# A minibinder at the helical surface of an HNS-like regulatory protein

The surface covered by the starting binder was a hydrophobic patch, bordered by arginines, on the helices of an HNS-like regulatory protein from Pseudomonadota. All structures and binding effects described here were computed and would need to be confirmed by experiment.

Target sequence: MATYKELKARAEALSAQAEAARQAELQAAIEDVRAKVREYGLTAYDVFGHRKKPGERHRGAVRPKYRDPATGATWTGRGIEPKWIRGRNRDEFLIE

Starting minibinder, 81 residues: SERAQRALDLAHIALAVLYDLVPVTDEDRRRLQRLLSAIRRAVENGASDAEVERLARELEAAQDEAIRADDERREREARNQ

Folding the sequences together gives this model.
Amino acid sequence: MATYKELKARAEALSAQAEAARQAELQAAIEDVRAKVREYGLTAYDVFGHRKKPGERHRGAVRPKYRDPATGATWTGRGIEPKWIRGRNRDEFLIE
Amino acid sequence: SERAQRALDLAHIALAVLYDLVPVTDEDRRRLQRLLSAIRRAVENGASDAEVERLARELEAAQDEAIRADDERREREARNQ
Repeated sequence: MATYKELKARAEALSAQAEAARQAELQAAIEDVRAKVREYGLTAYDVFGHRKKPGERHRGAVRPKYRDPATGATWTGRGIEPKWIRGRNRDEFLIE
Repeated sequence: SERAQRALDLAHIALAVLYDLVPVTDEDRRRLQRLLSAIRRAVENGASDAEVERLARELEAAQDEAIRADDERREREARNQ
């Protein structure tokens, strides 16, 4: 028969192990959401459902030409090159 | 409770994703972090599910404000280019 002290130590160890597992699962969930954001090119409005102000439109927006599959960020091909495409072959990132 | 812990976990996930998608100011980051800490402490102290969820809604409102502030900043920069 295990002593009270031994049983208490086992319970504390299991509690610590459970907390570590919970933290790992939380981090995995974060990475899974990030992966889906990248995969589908989601914006903050897609994820959080925030309504744009009256007068805010997507008028005149140039369609994105490139997407970073790792983050889901997009770029029109105009202006300053984003870090995720810099120095890389742009064809790897073309939106088809 | 499990329900309160789940609310905290969802708040944590949402905030991590928000930081990836929205360049929040230092002020907004501190405010968001204070709210997340308040939720964590409420869960640790055994607050009711209703109280934890109320704090979670406050965090959601602060996230919306940070997104709106970013939109306003982008609009201002577009006008000044």

Binder helix 1 lay across target Leu26, Ile30, Val33 and Phe48, with salt bridges to target Arg22 and Arg34, while helix 3 met target Tyr45 and Phe48. Each design was made from, and compared with, the baseline, meaning the best design up to that point. Swaps were carried forward only where a new baseline is stated.

## The hydrophobic patch and its surroundings

Design 1 swapped binder Asp20 to Trp and Val22 to Trp. Asp20 had formed a salt bridge with target Arg34, and Val22, in a loop, had grazed target Ala44. The predicted effect was strongly negative. No reliable binding pose emerged, possibly because a charge pair was lost as bulky rings were added.

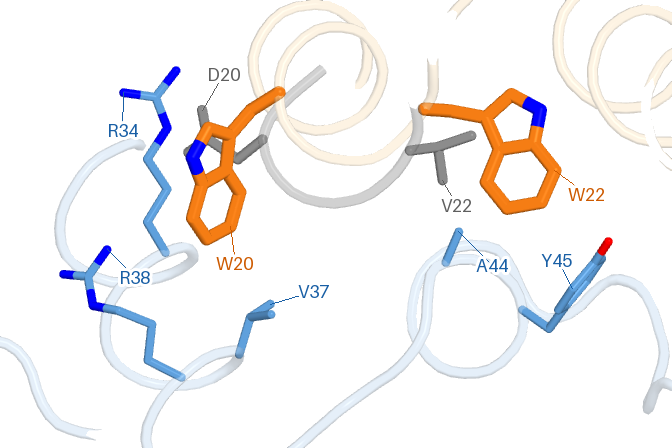
Binder Asp20 to Trp and Val22 to Trp near target Arg34 and Ala44, with old side chains gray, new ones orange and target residues blue. Each close-up shows one of several predicted models, with close polar atoms joined by dashes; the text counts only contacts that most of the models share.

Design 2 changed binder Leu18 to Phe and Ala78 to Phe. Leu18 in helix 1 had rested against target Phe48, while Ala78 in helix 3 had no stable contact. This design was predicted to bind more tightly and became the baseline. In a shifted pose, Phe18 kept the Phe48 contact and Phe78 reached target Trp75. Binder Ala16 gained a backbone hydrogen bond to target Arg34, and binder Ile67 left Phe48. Added aromatic packing at either site may have helped.

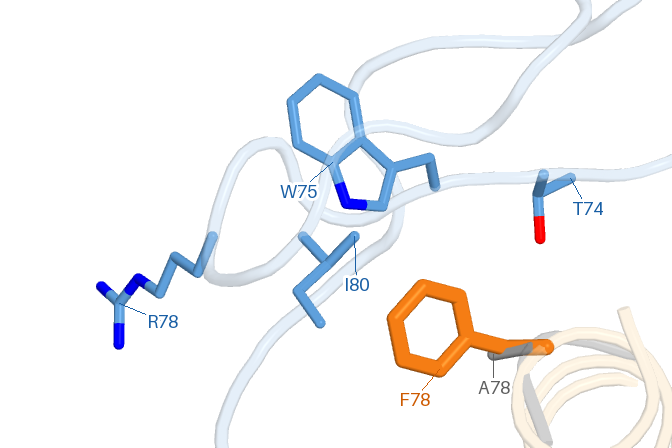
Binder Ala78 to Phe near target Trp75 and Arg78, with the old binder overlaid on the new pose.

In design 3, the binder swaps were Gln5 to Met and Glu72 to Trp. Gln5 in helix 1 had touched target Arg22, and Glu72 in helix 3 had no regular partner. Predicted binding was essentially unchanged. The pose moved, but Met5 still met Arg22 and Trp72 found no lasting contact, so the extra hydrophobic surface apparently went unused.

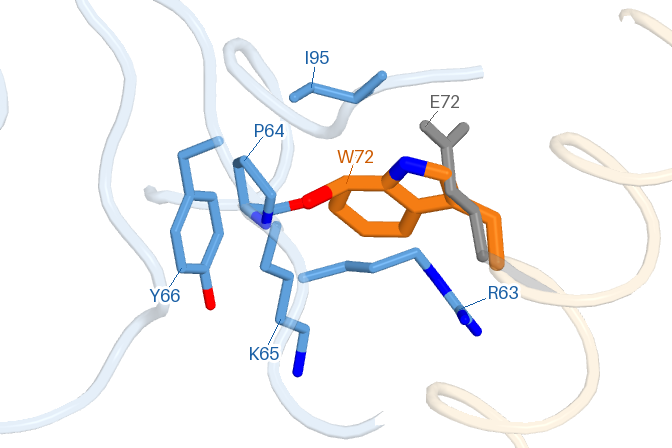
Binder Glu72 to Trp with target Arg63, Pro64 and Tyr66, the old binder overlaid on the new pose.

Design 4 combined binder Val17 to Asn with Glu75 to Asp. Val17 had packed against target Val33, whereas Glu75 in helix 3 lacked a steady contact. Binding was predicted to be much weaker. The binder could not be placed with confidence, perhaps because a polar amide is costly to bury in a hydrophobic patch.

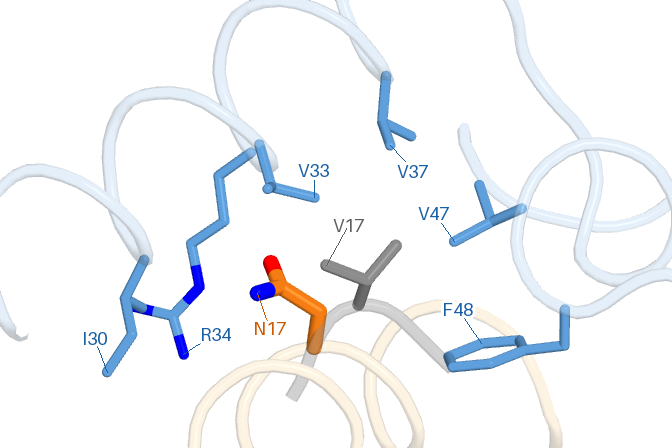
Binder Val17 to Asn with target Ile30, Val33 and Phe48.

Binder Phe18 to Pro and Arg74 to Gln made up design 5. Phe18 had lain against target Phe48, and Arg74 in helix 3 had no persistent contact. The predicted effect was large and negative. No dependable pose was found. Proline removes the aromatic ring and lacks a backbone amide hydrogen, so it may have disrupted both the packing and helix 1.

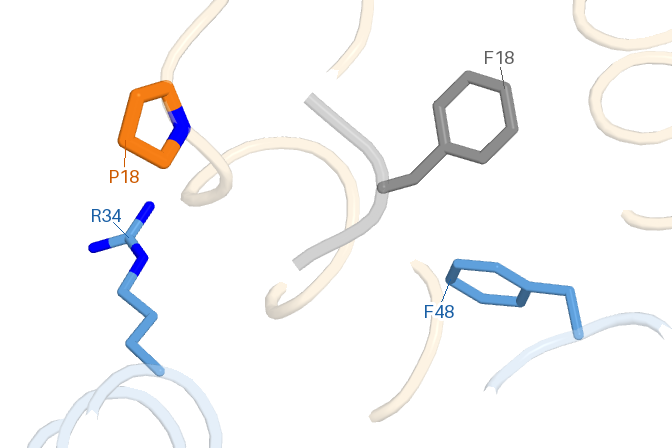
Binder Phe18 to Pro near target Arg34 and Phe48, with the variant overlaid on the earlier pose.

Design 6 paired binder Gln63 to Leu with Arg74 to Gln, both in helix 3. Gln63 had brushed target Phe48 and Arg51, while Arg74 had no steady partner. The pair had a negative predicted effect. Leu63 packed against Phe48 in an altered pose, a seemingly suitable contact that did not explain the decline.

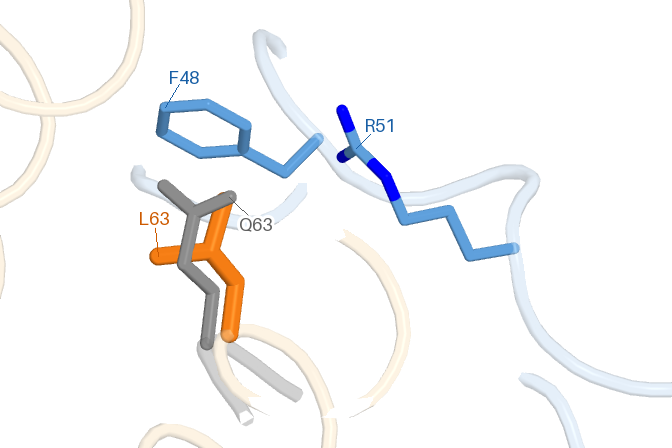
Binder Gln63 to Leu beside target Phe48 and Arg51.

Design 7 swapped binder Asp20 to Gln and Glu60 to Ser, replacing acids that had formed salt bridges with target Arg34 and Arg51, respectively. It was predicted to bind far more weakly. The pose became uncertain, plausibly because neutral side chains could not replace the attraction to these arginines.

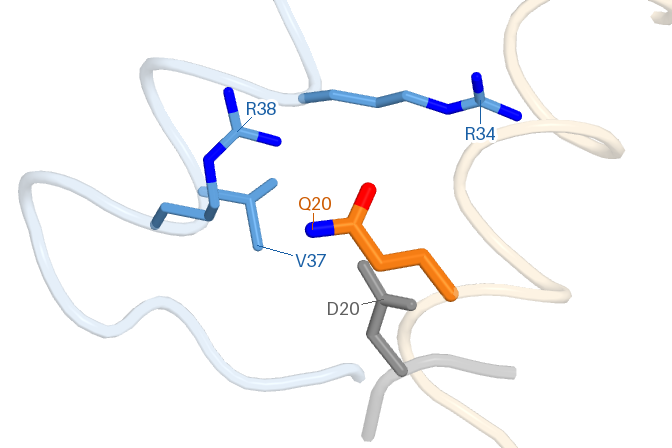
Binder Asp20 to Gln with target Arg34, Val37 and Arg38.

## Helix 3, target Tyr45 and the basic loops

Design 8 changed binder Ile67 to Met and Asp70 to Ala. Neither residue had a stable target contact in the baseline. The predicted effect was positive, and both swaps entered the baseline. With a shift in pose, Met67 packed against target Ala44 and Tyr45, while Ala70 remained unengaged. Binder Val17 regained target Phe48, and binder Ala16 lost its hydrogen bond to target Arg34. Flexible methionine may have fitted better than branched isoleucine, although the swaps were not tested separately.

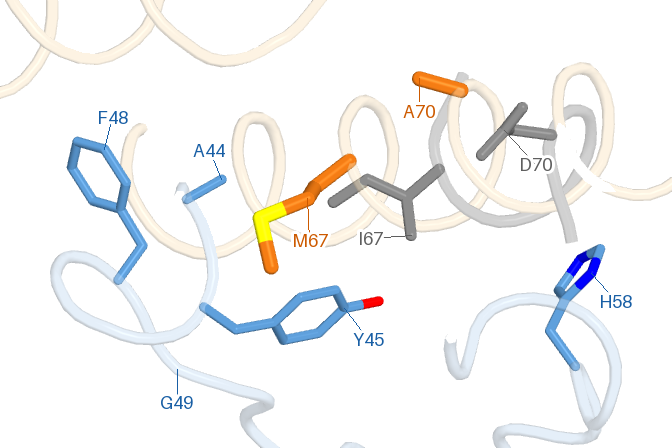
Binder Ile67 to Met and Asp70 to Ala near target Ala44, Tyr45 and Phe48.

Design 9 carried binder Ile39 to Val in helix 2, with Glu65 to Asp and Arg74 to Ala in helix 3. None of the old residues had touched the target consistently. The design was predicted to bind much more tightly and became the baseline. The pose shifted, and Ala74 sat against target Gly79, while Val39 and Asp65 made no steady contact. Binder Asp20 and Leu21 gained backbone hydrogen bonds to target Arg86, and Leu21 also met target Val37. Removing a long, positive side chain may have let the target's basic loop approach, though the other swaps could have contributed.

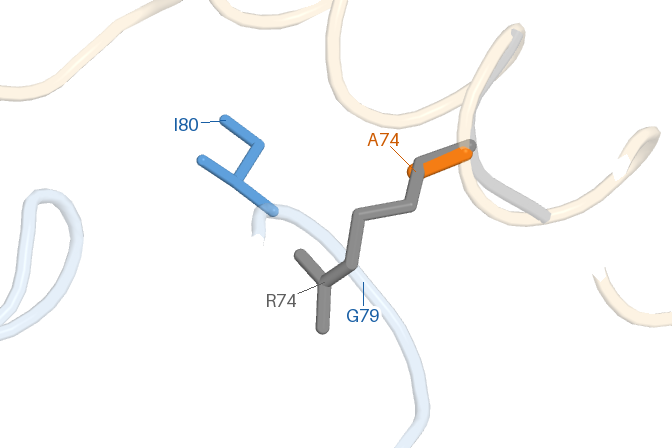
Binder Arg74 to Ala near target Gly79 and Ile80, with the old binder overlaid on the new pose.

Design 10 reversed charges through binder Asp9 to Arg and Arg68 to Glu. Asp9 had paired with target Arg22 and touched Leu26. Arg68 had lain along target Arg51 and Lys53, hydrogen bonding to the Arg51 backbone. Weaker binding was predicted. Arg9 only skimmed Leu26, Glu68 kept just the Arg51 packing, and binder Gln5, Asp20 and Leu21 also lost contacts. The missing salt bridge and hydrogen bonds were likely costs.

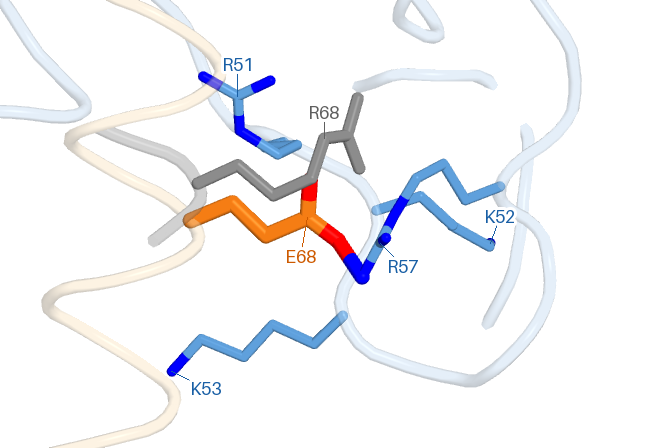
Binder Arg68 to Glu beside target Arg51 and Lys53.

Design 11 introduced binder Asp9 to Tyr, Asp71 to Thr and Glu75 to Ala. On the target, Asp9 had bridged to Arg22, Asp71 to Arg59, and Glu75 to Arg59 and Arg78. Asp71 had also hydrogen bonded to target Tyr45 and touched Ile80. The predicted effect was strongly negative. Tyr9 retained packing with target Leu26, Thr71 scarcely reached Ile80, and Ala75 had no partner. Stripping acids from so basic an interface probably explained much of the loss.

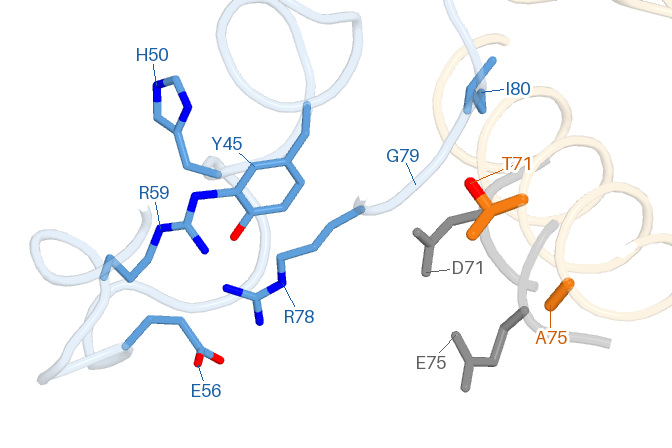
Binder Asp71 to Thr and Glu75 to Ala with target Tyr45, Arg59, Arg78 and Ile80.

In design 12, the binder swaps were Asp71 to Glu, Ala74 to Gln and Phe78 to Ala. Asp71 had engaged target Tyr45, Arg59 and Ile80, Ala74 had met target Gly79, and Phe78 had rested on target Arg78. This combination was predicted to bind more weakly. Glu71 kept Tyr45 and Ile80 but lost the Arg59 salt bridge, Gln74 touched Ile80 instead of Gly79, and Arg78 lost contact with binder positions 75 and 78. Side-chain size seemed to matter even with charge preserved.

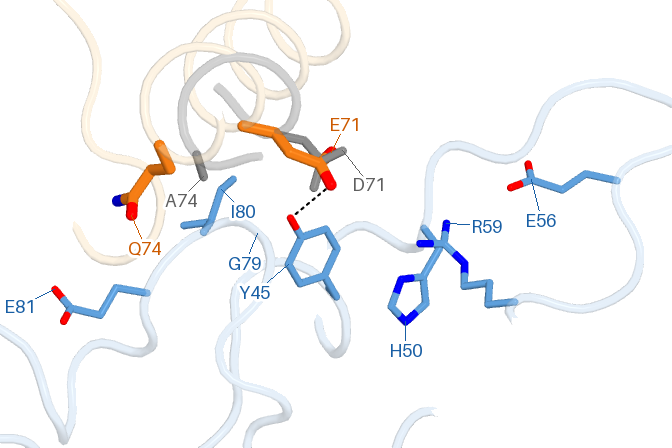
Binder Asp71 to Glu and Ala74 to Gln near target Tyr45, Arg59, Gly79 and Ile80.

Design 13 combined binder Ala70 to Asp with Asp71 to Glu. In the baseline, both residues had packed against target Ile80, and Asp71 had bonded to target Tyr45 and Arg59. A large negative effect was predicted. Glu71 kept those bonds in a shifted pose, but both positions left Ile80, and binder helix 1 lost target Val37 and Arg86. A carboxylate at position 70 probably suited hydrophobic Ile80 poorly.

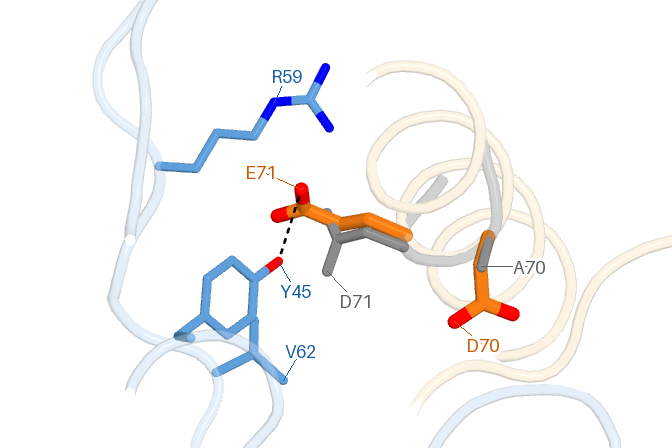
Binder Ala70 to Asp and Asp71 to Glu with target Tyr45 and Arg59, the old binder overlaid on the new pose.

Design 14 swapped binder Asp64 to Ser, Ala74 to Gln and Glu75 to Asp. Their target partners had been Arg51 for Asp64, Gly79 for Ala74, and Arg59 and Arg78 for Glu75. It was predicted to bind much more weakly. Ser64 merely grazed target His50, Gln74 had no stable contact, and Asp75 reached only Arg59. Lost salt bridges and poorer loop packing may have added together.

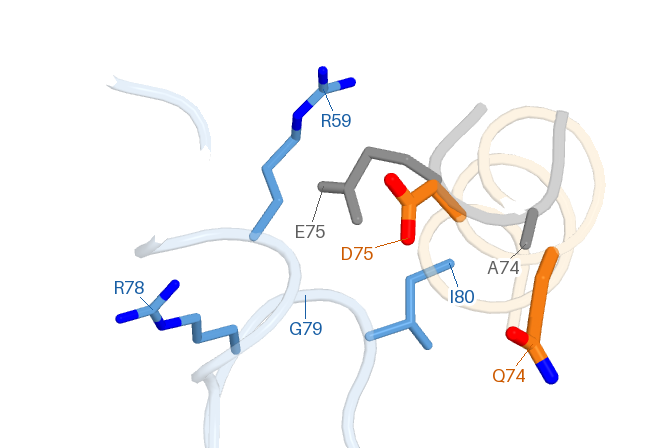
Binder Ala74 to Gln and Glu75 to Asp near target Arg59, Arg78 and Gly79.

Binder Ala74 to Glu and Glu75 to Ser followed in design 15. Ala74 had touched target Gly79, and Glu75 had paired with target Arg59 and Arg78. The predicted effect was sharply negative. Neither new residue held a contact, and the shifted binder lost its hydrogen bonds to target Arg86 and the packing of Ala70 against target Ile80. An acid at position 74 apparently could not stand in for one at 75.

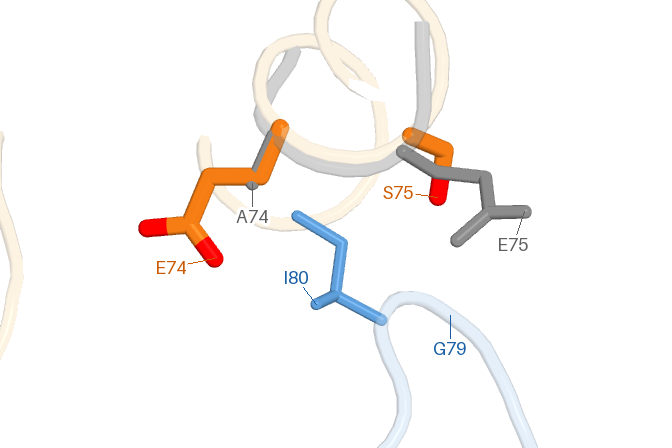
Binder Ala74 to Glu and Glu75 to Ser with target Gly79 and Ile80, the old binder overlaid on the new pose.

## Contacts along helices 1 and 3

Design 16 changed binder Asp20 to Lys and Asp64 to Asn. The aspartates had formed salt bridges with target Arg34 and Arg51, respectively, and Asp20 had a backbone hydrogen bond to target Arg86. Far weaker binding was predicted. No trustworthy pose remained, which would fit repulsion between lysine and Arg34 together with lost attraction to Arg51.

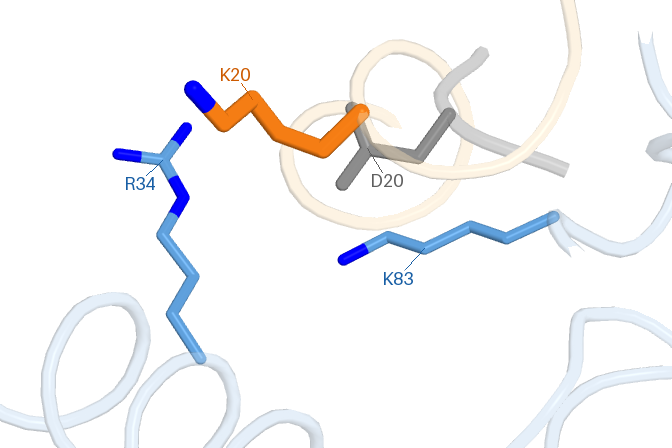
Binder Asp20 to Lys with target Arg34 and Lys83.

Design 17 paired binder Gln5 to Asn with Glu75 to His. Gln5 had leaned on target Arg22, and Glu75 had bridged target Arg59 and Arg78. The predicted effect was negative. The shorter Asn5 hardly reached Arg22, while His75 packed against target Arg78 and Gly79. That packing presumably did not make up for the salt bridges.

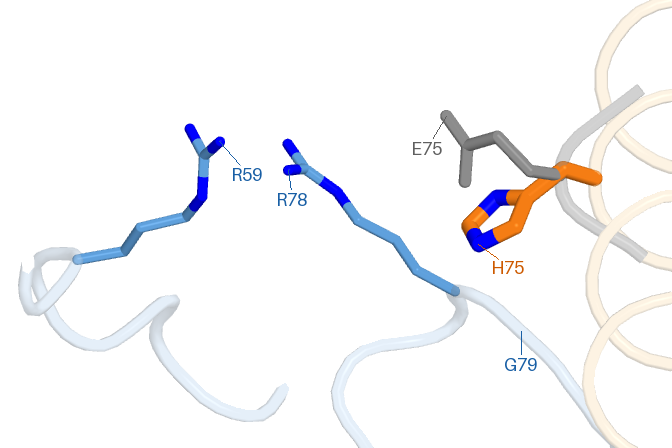
Binder Glu75 to His near target Arg59, Arg78 and Gly79.

In design 18, binder Gln5 to Tyr and Phe78 to Trp replaced residues lying against target Arg22 and Arg78, respectively. The predicted effect was about neutral. Each new ring kept the same partner, suggesting that these peripheral sites had room for bulk but gained little from it.

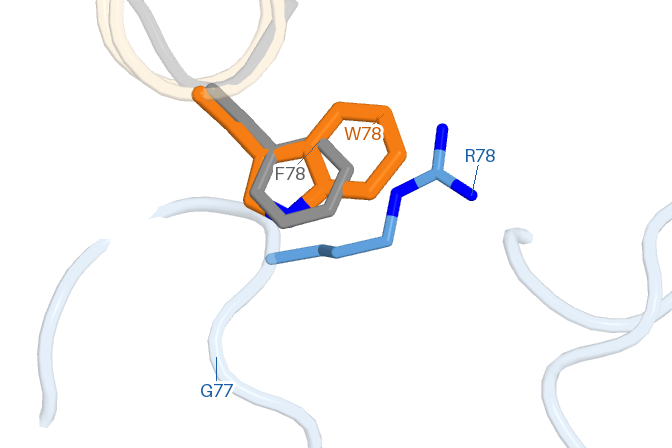
Binder Phe78 to Trp beside target Gly77 and Arg78.

Design 19 swapped binder Ala16 to Leu and Ala74 to Val. The alanines had contacted target Ile30 and Gly79, respectively. This design was predicted to bind far more weakly. Leu16 still met Ile30, but Val74 had no steady contact and binder His12 left target Leu26. Either larger side chain may have prevented a close fit.

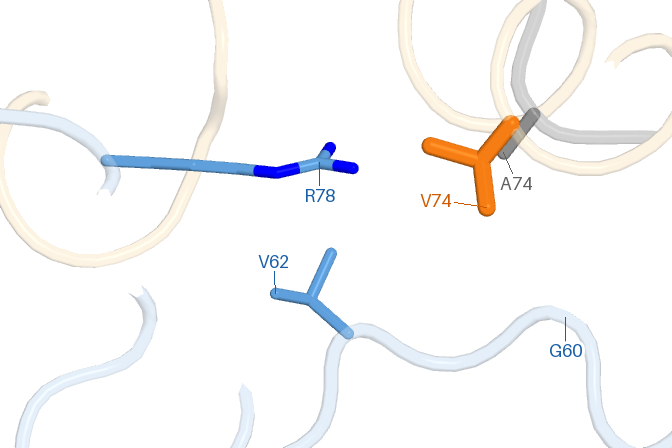
Binder Ala74 to Val with target Gly60, Val62 and Arg78, the old binder overlaid on the new pose.

## The whole interface

Design 9 was the best overall and was predicted to bind much more tightly than the starting binder. It carried Leu18 to Phe, Ile39 to Val, Glu65 to Asp, Ile67 to Met, Asp70 to Ala, Arg74 to Ala and Ala78 to Phe.

Final sequence: SERAQRALDLAHIALAVFYDLVPVTDEDRRRLQRLLSAVRRAVENGASDAEVERLARELEAAQDDAMRAADERAEREFRNQ

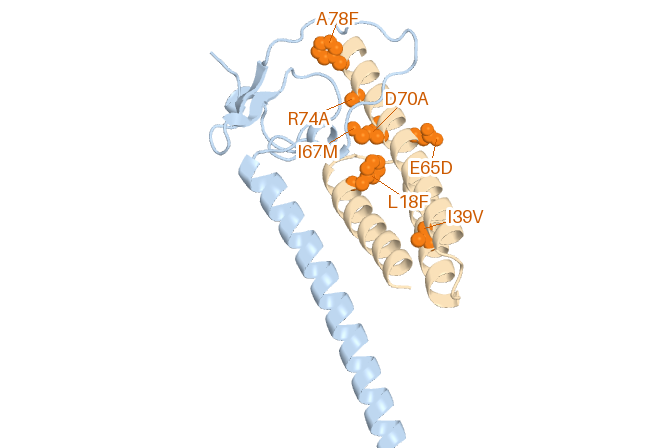
The final complex, with the target pale blue, the binder pale orange and side chains that differ from the start as orange spheres.

The predictions favored a hydrophobic center flanked by acids, although preferences at single positions remained inferences because every design combined swaps. Binder Ile13, Ala16, Val17, Phe18 and Leu21 covered the target's helical patch, and flexible Met67 reached target Ala44, Tyr45, Phe48 and Ile80. Around that center, binder Asp9, Asp20 and Asp64 paired with target Arg22, Arg34 and Arg51, respectively. Binder Asp71 engaged target Tyr45 and Arg59, and the longer Glu75 spanned target Arg59 and Arg78.

Alanine was favored at binder positions 70 and 74, facing target Ile80 and Gly79, and either Phe or Trp appeared suitable at position 78. The predictions argued against removing or reversing the paired acids, changing their length at 71 or 75, and giving up the hydrogen bond from binder Arg68. They also disfavored designs with a polar residue at 17, proline within helix 1, or added bulk at 16 and 74.